# Fitting a nanobody to a surface of leucines and lysines

How does a binder cover an oily surface that has charges set into it? The target here, coatomer subunit zeta from Tubulinosematidae, presents helices on which leucines and tyrosines lie among lysines. Nonpolar groups generally benefit from burial, while charges need water or a partner. Every structure and outcome below is a computational prediction, and none comes from an assay.

Target sequence: MLLIYKSKKQIYCSDKEYIPDDSLFTCINGIVEMSNYFYNDSVFYIENDVGSVNVYHSLTNALLIYISSDRKIINMKHFYKMYSLAVLYGDISVIDQLLKKTDKN

Starting nanobody: QVQLVESGGGLVQAGGTLKLSCAASGSIYDMDYLAWYRQAPGKQRELVASILLNTFIRYADSVKGRFTISKDNAENTLYLRMNSLKPEDTAVYYCKAVRERYGRLIEYWGQGTQVTVSS

Structure prediction before any mutation:
């Protein structure tokens, strides 16, 4: 599941039945702020016995969160490219179509 | 480096038609985003039409049904066909191309072509 926040507001979720969880955002945003990422975009990974969370935080204050039952590091720059192109396009929902294209066999 | 050069602008009467061209010095097929923008005097530059990933086309509400964006990959040229032109369409029209490299989006802009629509 891909979540995107801009300026502390959820602007996209790939799972349309997902109910927003402010505690998840607050936790991850707290980690980002503690990491002091002044020079570059930040990437980090969190896992436990049930799955993983991959995080990308941009200097432009976009926060991308990928939640999976798989415990693996993924290329979050790929999702940031999708986000950046969706912003250029002017409709964040286009990410739905971009995700389908990358899920091809 | 990719260079973008617009042409086809000029003076036209209201209700007229123009076709703008944007010639690229390199391939436009692998551009992630191609667009036309315009800027009227004293206003901010605004999107007119765009093509995302060779597939998703968007128009500004003010030009829907009158303008058509297209491209020719063999000629490395982006087009804007403008029908039913209005005085409000008077602006400098800019070509934009965007390509991803090394995790960054790289923007290319043309110098612009003037379109003037007289009443």
């Amino acid at each position: 599941m891909l979540l995107i926040y801009k300026s502390k507001k959820q602007i996209y979720c790939s799972d349309k039945e997902y109910i927003p969880d402010d505690s998840l955002f607050t936790c991850i945003n707290g980690i980002v702020e503690m990491s002091n990422y002044f020079y570059n975009d930040s990437v980090f990974y969190i896992e436990n016995d049930v799955g993983s969370v991959n995080v990308y935080h941009s200097l432009t204050n976009a926060l991308l969160i990928y939640i999976s039952s798989d415990r693996k590091i993924i290329n979050m720059k790929h999702f940031y490219k999708m986000y950046s192109l969706a912003v250029l396009y002017g409709d964040i929902s286009v990410i739905d179509q971009l995700l389908k294209k990358t899920d091809k066999n | 480096q990719v260079q973008l050069v617009e042409s086809g602008g000029g003076l036209v009467q209201a209700g007229g038609t123009l076709k703008l061209s944007c010639a690229a010095s390199g391939s436009i097929y692998d551009m992630d985003y191609l667009a036309w923008y315009r800027q009227a005097p004293g206003k901010q530059r605004e999107l007119v039409a765009s093509i995302l990933l060779n597939t998703f086309i968007r128009y500004a509400d003010s030009v829907k049904g009158r303008f058509t964006i297209s491209k020719d990959n063999a000629e490395n040229t982006l087009y804007l066909r403008m029908n039913s032109l209005k005085p409000e369409d008077t602006a400098v029209y800019y070509c934009k191309a965007v390509r991803e490299r090394y995790g960054r989006l790289i923007e290319y802009w043309g110098q612009g072509t003037q379109v003037t629509v007289s009443s």

Residues are numbered sequentially along each chain, without an antibody numbering scheme. Mutations are always in the binder, mostly in its loops CDR1, CDR2 and CDR3. Each variant is compared with its parent, the best design so far.

## CDR2 and CDR3 along the helices

Claim: the L53M variant and the parent bind the target about equally. True or false?

Prediction: true, about equally. In CDR2, Leu53 rests against the target's Leu85 and Leu98. Methionine keeps the first contact, loses the second and hydrogen-bonds through its backbone to target Lys101. The exchange appears even, and the parent stays.

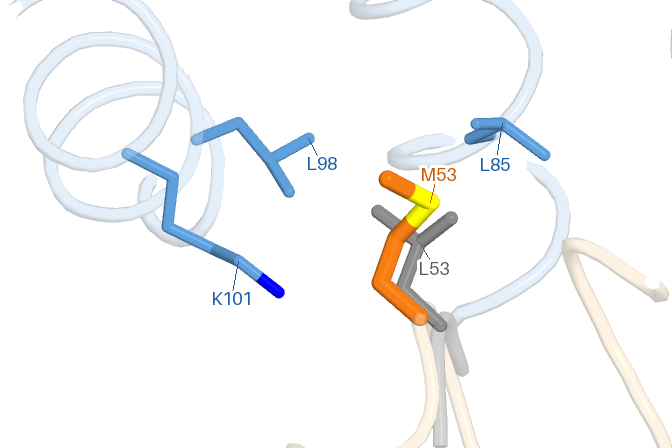
L53M near target Leu85, Leu98 and Lys101, with the old side chain gray, the new one orange and target residues blue. The close-ups each come from a single predicted structure, whose polar contacts are dashed; a bond that most other predictions lack is treated as absent in the text.

If I may ask, does V98L reduce the binder's hold on the target?

Prediction: yes, the hold is reduced. Val98 in CDR3 touches the target's Leu88, but with leucine the complex cannot be modelled reliably. The larger side chain may not fit, though there is no dependable structure to show it. Valine stays.

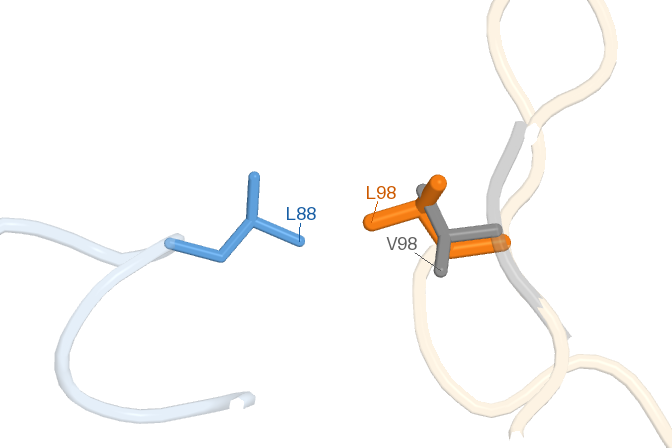
V98L beside target Leu88.

What consequence does F56L have for binding?

Prediction: binding becomes stronger. Phe56 in CDR2 spans the target's Tyr89, Val94, Gln97 and Leu98, whereas leucine meets only Gln97. Elsewhere, binder Thr55 reaches target Lys101 and binder Leu105 reaches target Leu88, while binder Arg58 loses a hydrogen bond to the backbone of target Gly90. Perhaps the smaller side chain lets the loops settle better. This variant becomes the parent.

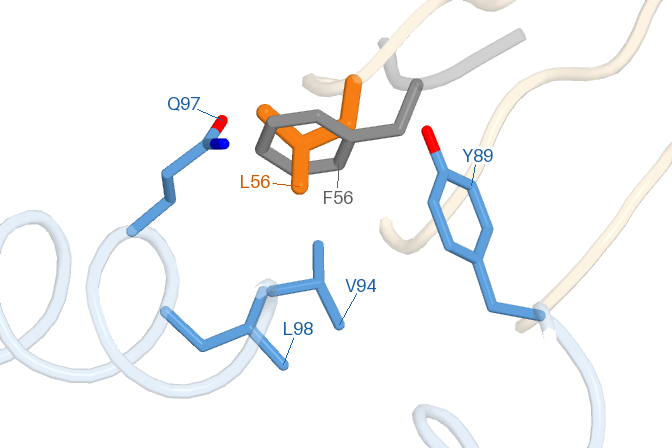
F56L with target Tyr89, Val94, Gln97 and Leu98.

## CDR1 and the tip of CDR3

Claim: the D32G variant binds about as well as the parent. True or false?

Prediction: false; it binds far worse. Asp32 in CDR1 forms a salt bridge with the target's Lys81 and touches its Leu85. With glycine, no trustworthy binding arrangement emerges. Removing the lysine's charge partner is a likely cause, and glycine may also loosen the loop. Aspartate stays.

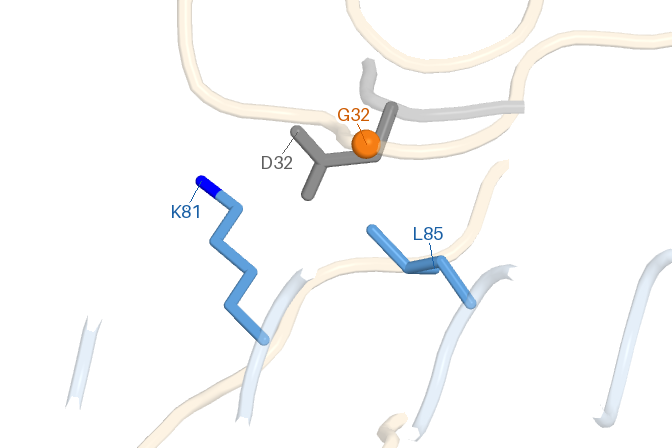
D32G beside target Lys81 and Leu85.

Might G103W weaken the binder's grip?

Prediction: no, the grip becomes firmer. Gly103 in CDR3 only grazes the target's Tyr80. Tryptophan lies against target Tyr56, Met76, Lys77 and Tyr80, and its broad ring probably covers surface that glycine leaves bare. Binder Glu100 also gains a salt bridge to target Lys77, and the backbone of binder Leu53 hydrogen-bonds to target Lys101. This variant is the new parent.

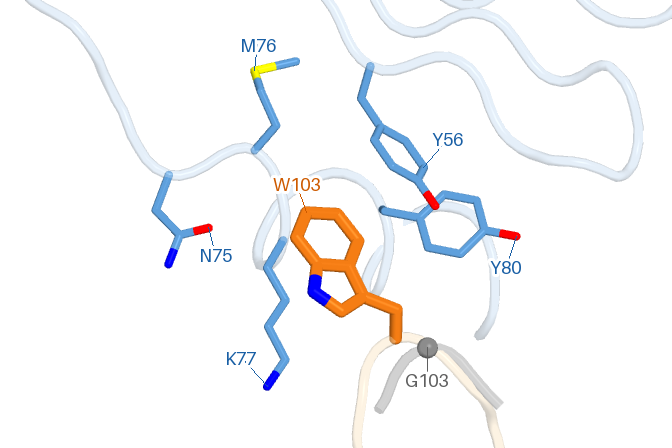
G103W among target Tyr56, Asn75, Met76, Lys77 and Tyr80.

What does Y29S do to binding?

Prediction: essentially nothing. Neither tyrosine nor serine at this CDR1 position makes lasting contact with the target, which probably explains the tolerance. Binder Leu52 slips off target Val94 at no evident cost. The parent stays.

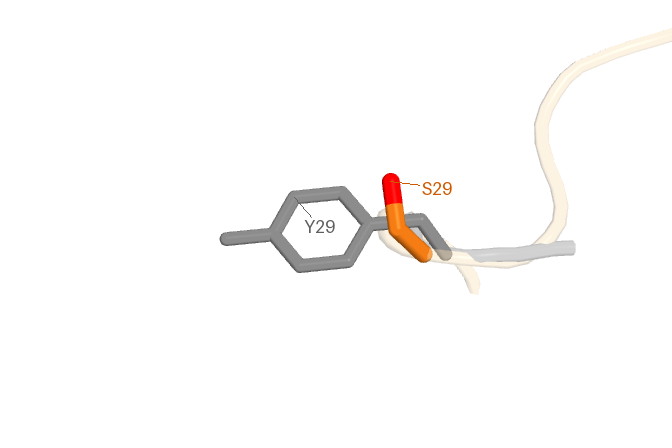
Y29S, with no target residue close enough to be drawn.

## The patch around the target's Leu85

Claim: the Y33R/L52S variant and the parent bind about equally. True or false?

Prediction: false; the variant binds far worse. In the parent, CDR1's Tyr33 meets target Leu88, and CDR2's Leu52 covers target Leu85, Tyr89 and Val94. The variant cannot be placed on the target with confidence. A charge and a small hydroxyl seem poor cover for this oily patch, but their effects cannot be separated. Neither is kept.

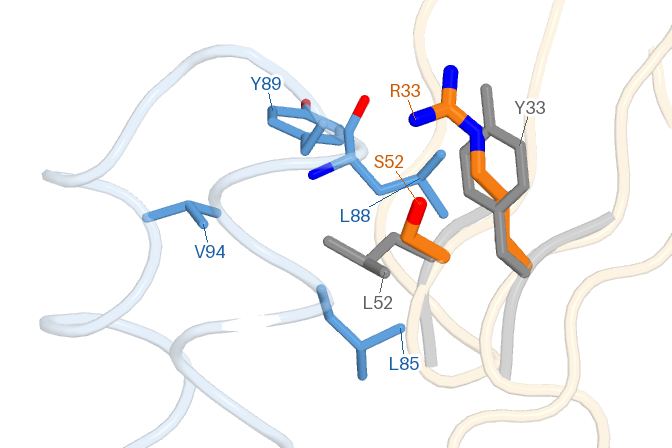
Y33R/L52S laid onto the parent's pose, with target Leu85, Leu88, Tyr89 and Val94.

Would L52M/L53M reduce the binder's hold?

Prediction: no, the hold becomes firmer. Met52 retains only target Tyr89, while Met53 adds target Lys81 and Met82 to Leu85 and Leu98, giving up the backbone bond to Lys101. Binder Tyr33, framework Leu47 and Leu56 gain contact with target Leu85, Tyr89 and Leu98, respectively, though some other contacts lapse.

The flexible methionines may share the patch better. L53M alone made little predicted difference in the starting design, but L52M is never tried alone, so the credit belongs to the pair. Both enter the new parent.

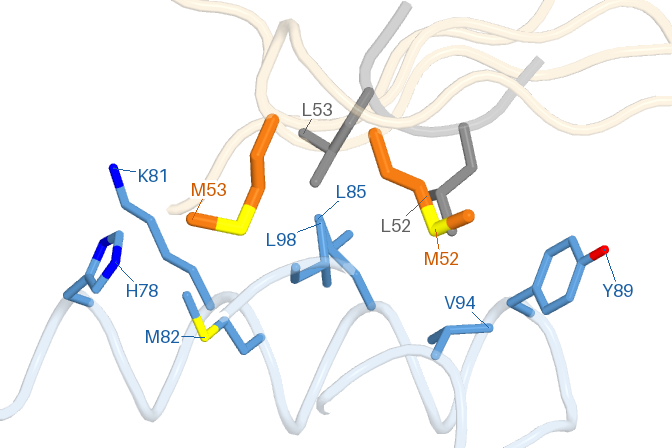
L52M/L53M with target His78, Lys81, Met82, Leu85, Tyr89, Val94 and Leu98.

What consequence does M53L/W103G have for binding?

Prediction: binding becomes much weaker. Leu53 misses the target's Met82, and Gly103 abandons the tryptophan's broad footing, just brushing target Tyr80. The salt bridge from binder Glu100 to target Lys77 also disappears. Losing tryptophan plausibly matters, given the G103W result, but this variant cannot divide the blame. The parent stays.

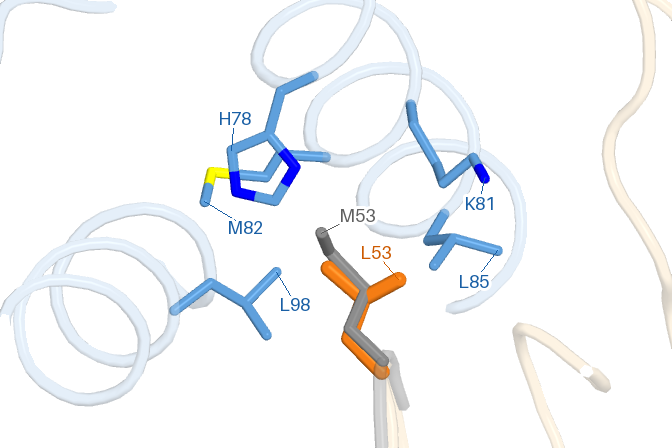
M53L with target His78, Lys81, Met82, Leu85 and Leu98.

Claim: the M53Y variant binds about as well as the parent. True or false?

Prediction: false; it binds far worse. Tyrosine keeps the target's Lys81, Leu85 and Leu98 but trades Met82 for Thr102. Binder Tyr33 and Leu47 lose target Leu85 and Tyr89, respectively. A rigid ring may disturb a space that accepts aliphatic chains. Methionine stays.

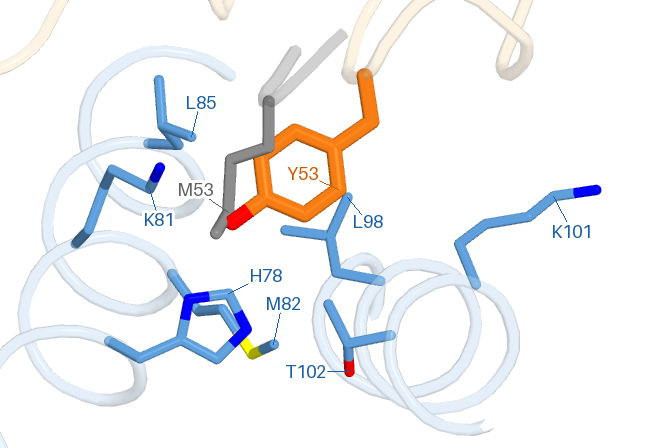
M53Y with target His78, Lys81, Met82, Leu85, Leu98, Lys101 and Thr102.

## Around the target's Lys77, Tyr80 and Lys81

May I ask whether D32N/K96Y loosens the binder's hold?

Prediction: yes, greatly. Asn32 touches target Leu85 but loses aspartate's salt bridge to Lys81, and binder Tyr33 leaves target Leu85 and Leu88. At CDR3 position 96, lysine and tyrosine alike only skim target Leu88. Together with D32G, this suggests that the negative charge matters, although K96Y could contribute. Neither is kept.

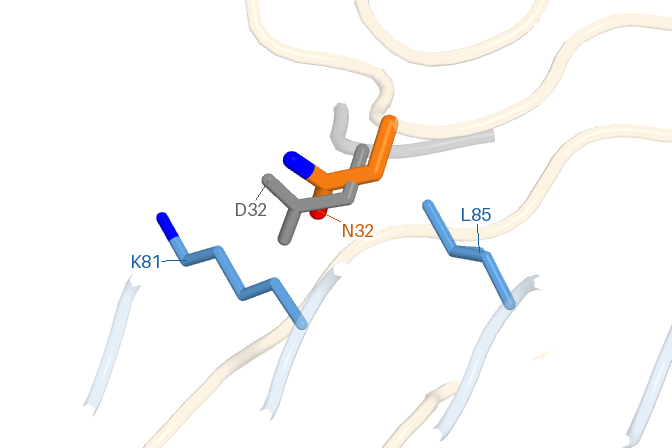
D32N beside target Lys81 and Leu85.

What consequence does W103Q have for binding?

Prediction: binding becomes weaker. Glutamine hydrogen-bonds to the target's Asp41, Tyr56 and Leu59 backbone and still touches Tyr80. However, it gives up tryptophan's contacts with target Val43, Met76 and Lys77, and binder Glu100 loses its salt bridge. The new hydrogen bonds apparently cannot replace the buried ring. Tryptophan stays.

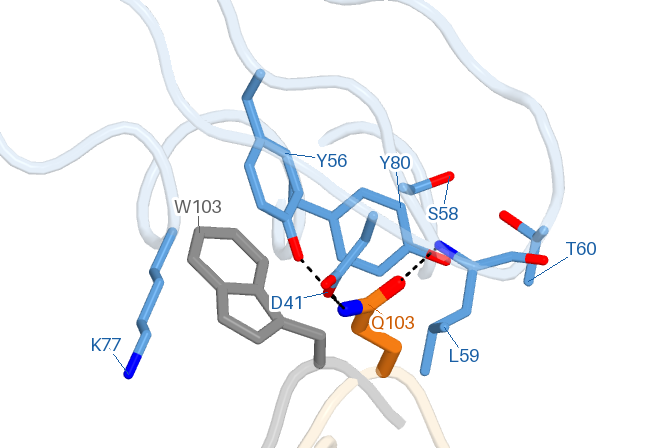
W103Q with target Asp41, Tyr56, Ser58, Leu59, Thr60, Lys77 and Tyr80.

Claim: the E100D variant and the parent bind about equally. True or false?

Prediction: false; the variant binds worse. In CDR3, aspartate preserves the salt bridge to target Lys77 but no longer lies along Tyr80. Binder Trp103 also loses target Val43 and its backbone hydrogen bond to Tyr80. Length seems to matter alongside charge, and glutamate stays.

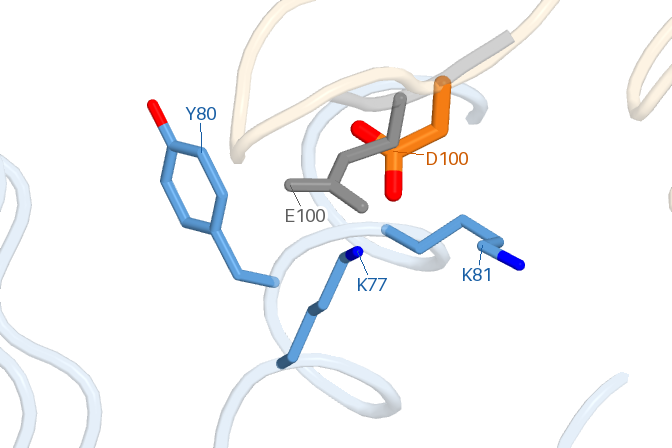
E100D with target Lys77, Tyr80 and Lys81.

Does E100V/W103Y reduce the binder's hold?

Prediction: yes, sharply. Val100 touches target Tyr80, Lys81, Ser84 and Leu85 but cannot form a salt bridge with Lys77. Tyr103 keeps the backbone bond to target Tyr80 yet trades tryptophan's wide contact for Asp41, whose salt bridge with binder Arg104 is lost. Either mutation could be responsible, and the parent stays.

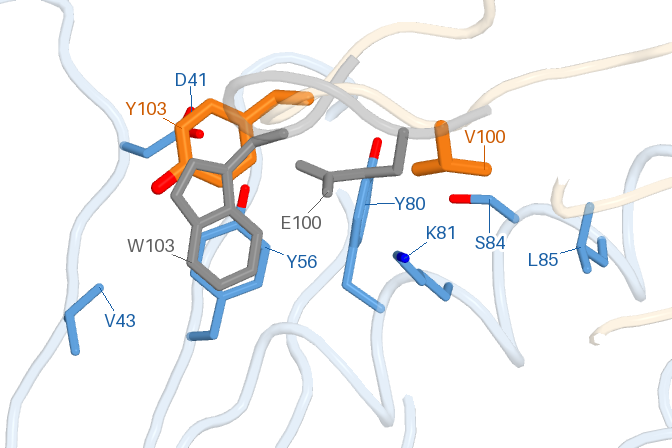
E100V/W103Y with target Asp41, Val43, Tyr56, Tyr80, Lys81, Ser84 and Leu85.

What effect does L105A have on binding?

Prediction: binding becomes much weaker. Leu105 in CDR3 leans on the target's Ser84, while alanine scarcely reaches target Leu88 and Tyr89. Binder Glu100 loses target Lys77, and binder Arg58 loses target Tyr89. Leucine may therefore brace the interface beyond its own contact, and it stays.

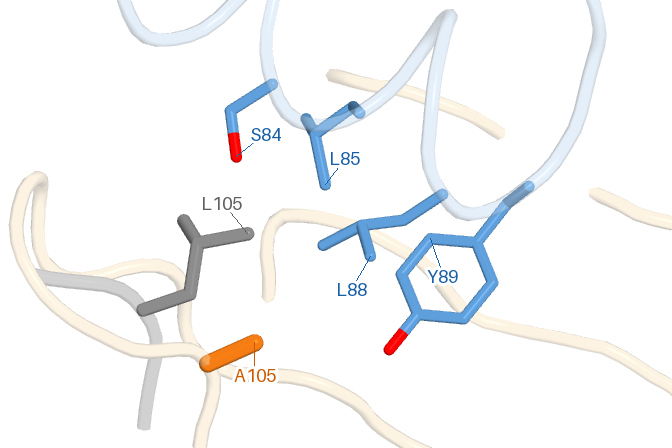
L105A with target Ser84, Leu85, Leu88 and Tyr89.

## CDR2 beside the target's Lys101

Claim: the T55N variant binds about as well as the parent. True or false?

Prediction: false; it binds far worse. Thr55 rests against the target's Lys101, whereas asparagine makes only glancing contact with Lys101 and Lys104. An amide may suit the lysine's hydrocarbon stem less well than threonine's methyl group, though this hardly explains so large a drop. Threonine stays.

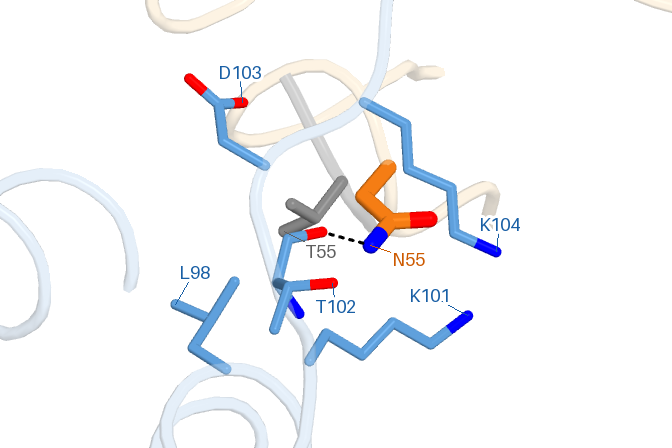
T55N with target Leu98, Lys101, Thr102, Asp103 and Lys104.

And does T55V reduce the binder's hold?

Prediction: no, the hold is about the same. Valine keeps target Lys101 and adds Thr102. It shares threonine's branched shape but lacks the hydroxyl, so shape appears to count more than hydrogen bonding here. The parent stays.

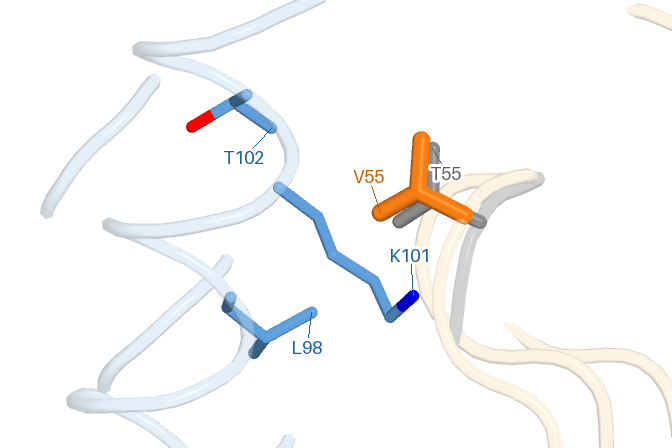
T55V with target Leu98, Lys101 and Thr102.

## What the target wants

The best design carries L52M/L53M/F56L/G103W. It is predicted to bind far better than the starting nanobody, with moderate confidence in the modelled interface.

Final nanobody: QVQLVESGGGLVQAGGTLKLSCAASGSIYDMDYLAWYRQAPGKQRELVASIMMNTLIRYADSVKGRFTISKDNAENTLYLRMNSLKPEDTAVYYCKAVRERYWRLIEYWGQGTQVTVSS

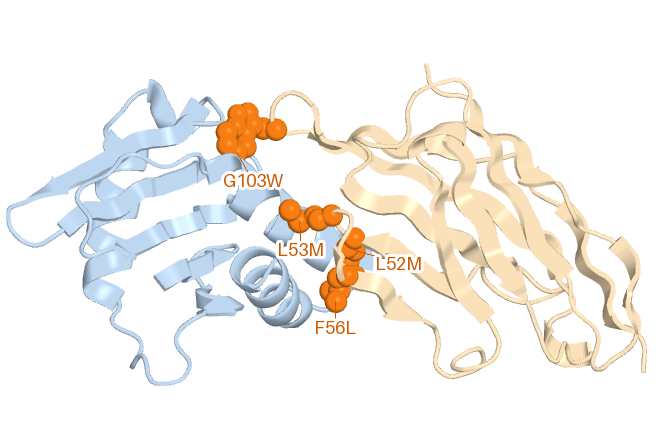
The final complex, with the target pale blue, the binder pale orange and side chains that differ from the start as orange spheres.

The predictions favor nonpolar cover for the target's Met82, Leu85, Leu88, Tyr89 and Leu98, supplied by binder Tyr33, the Met52 and Met53 pair, and leucine rather than phenylalanine at 56. In CDR3, they favor Trp103 against target Tyr56, Met76 and Tyr80, with Val98 and Leu105 preserved. The target's lysines appear to want different partners: binder Asp32 for Lys81, the longer Glu100 for Lys77, and a small branched threonine or valine at 55 for Lys101.

The same predictions argue against removing or shortening those acids, shrinking binder residues 103 or 105, or introducing tyrosine at 53, leucine at 98, asparagine at 55, or arginine at 33 together with serine at 52.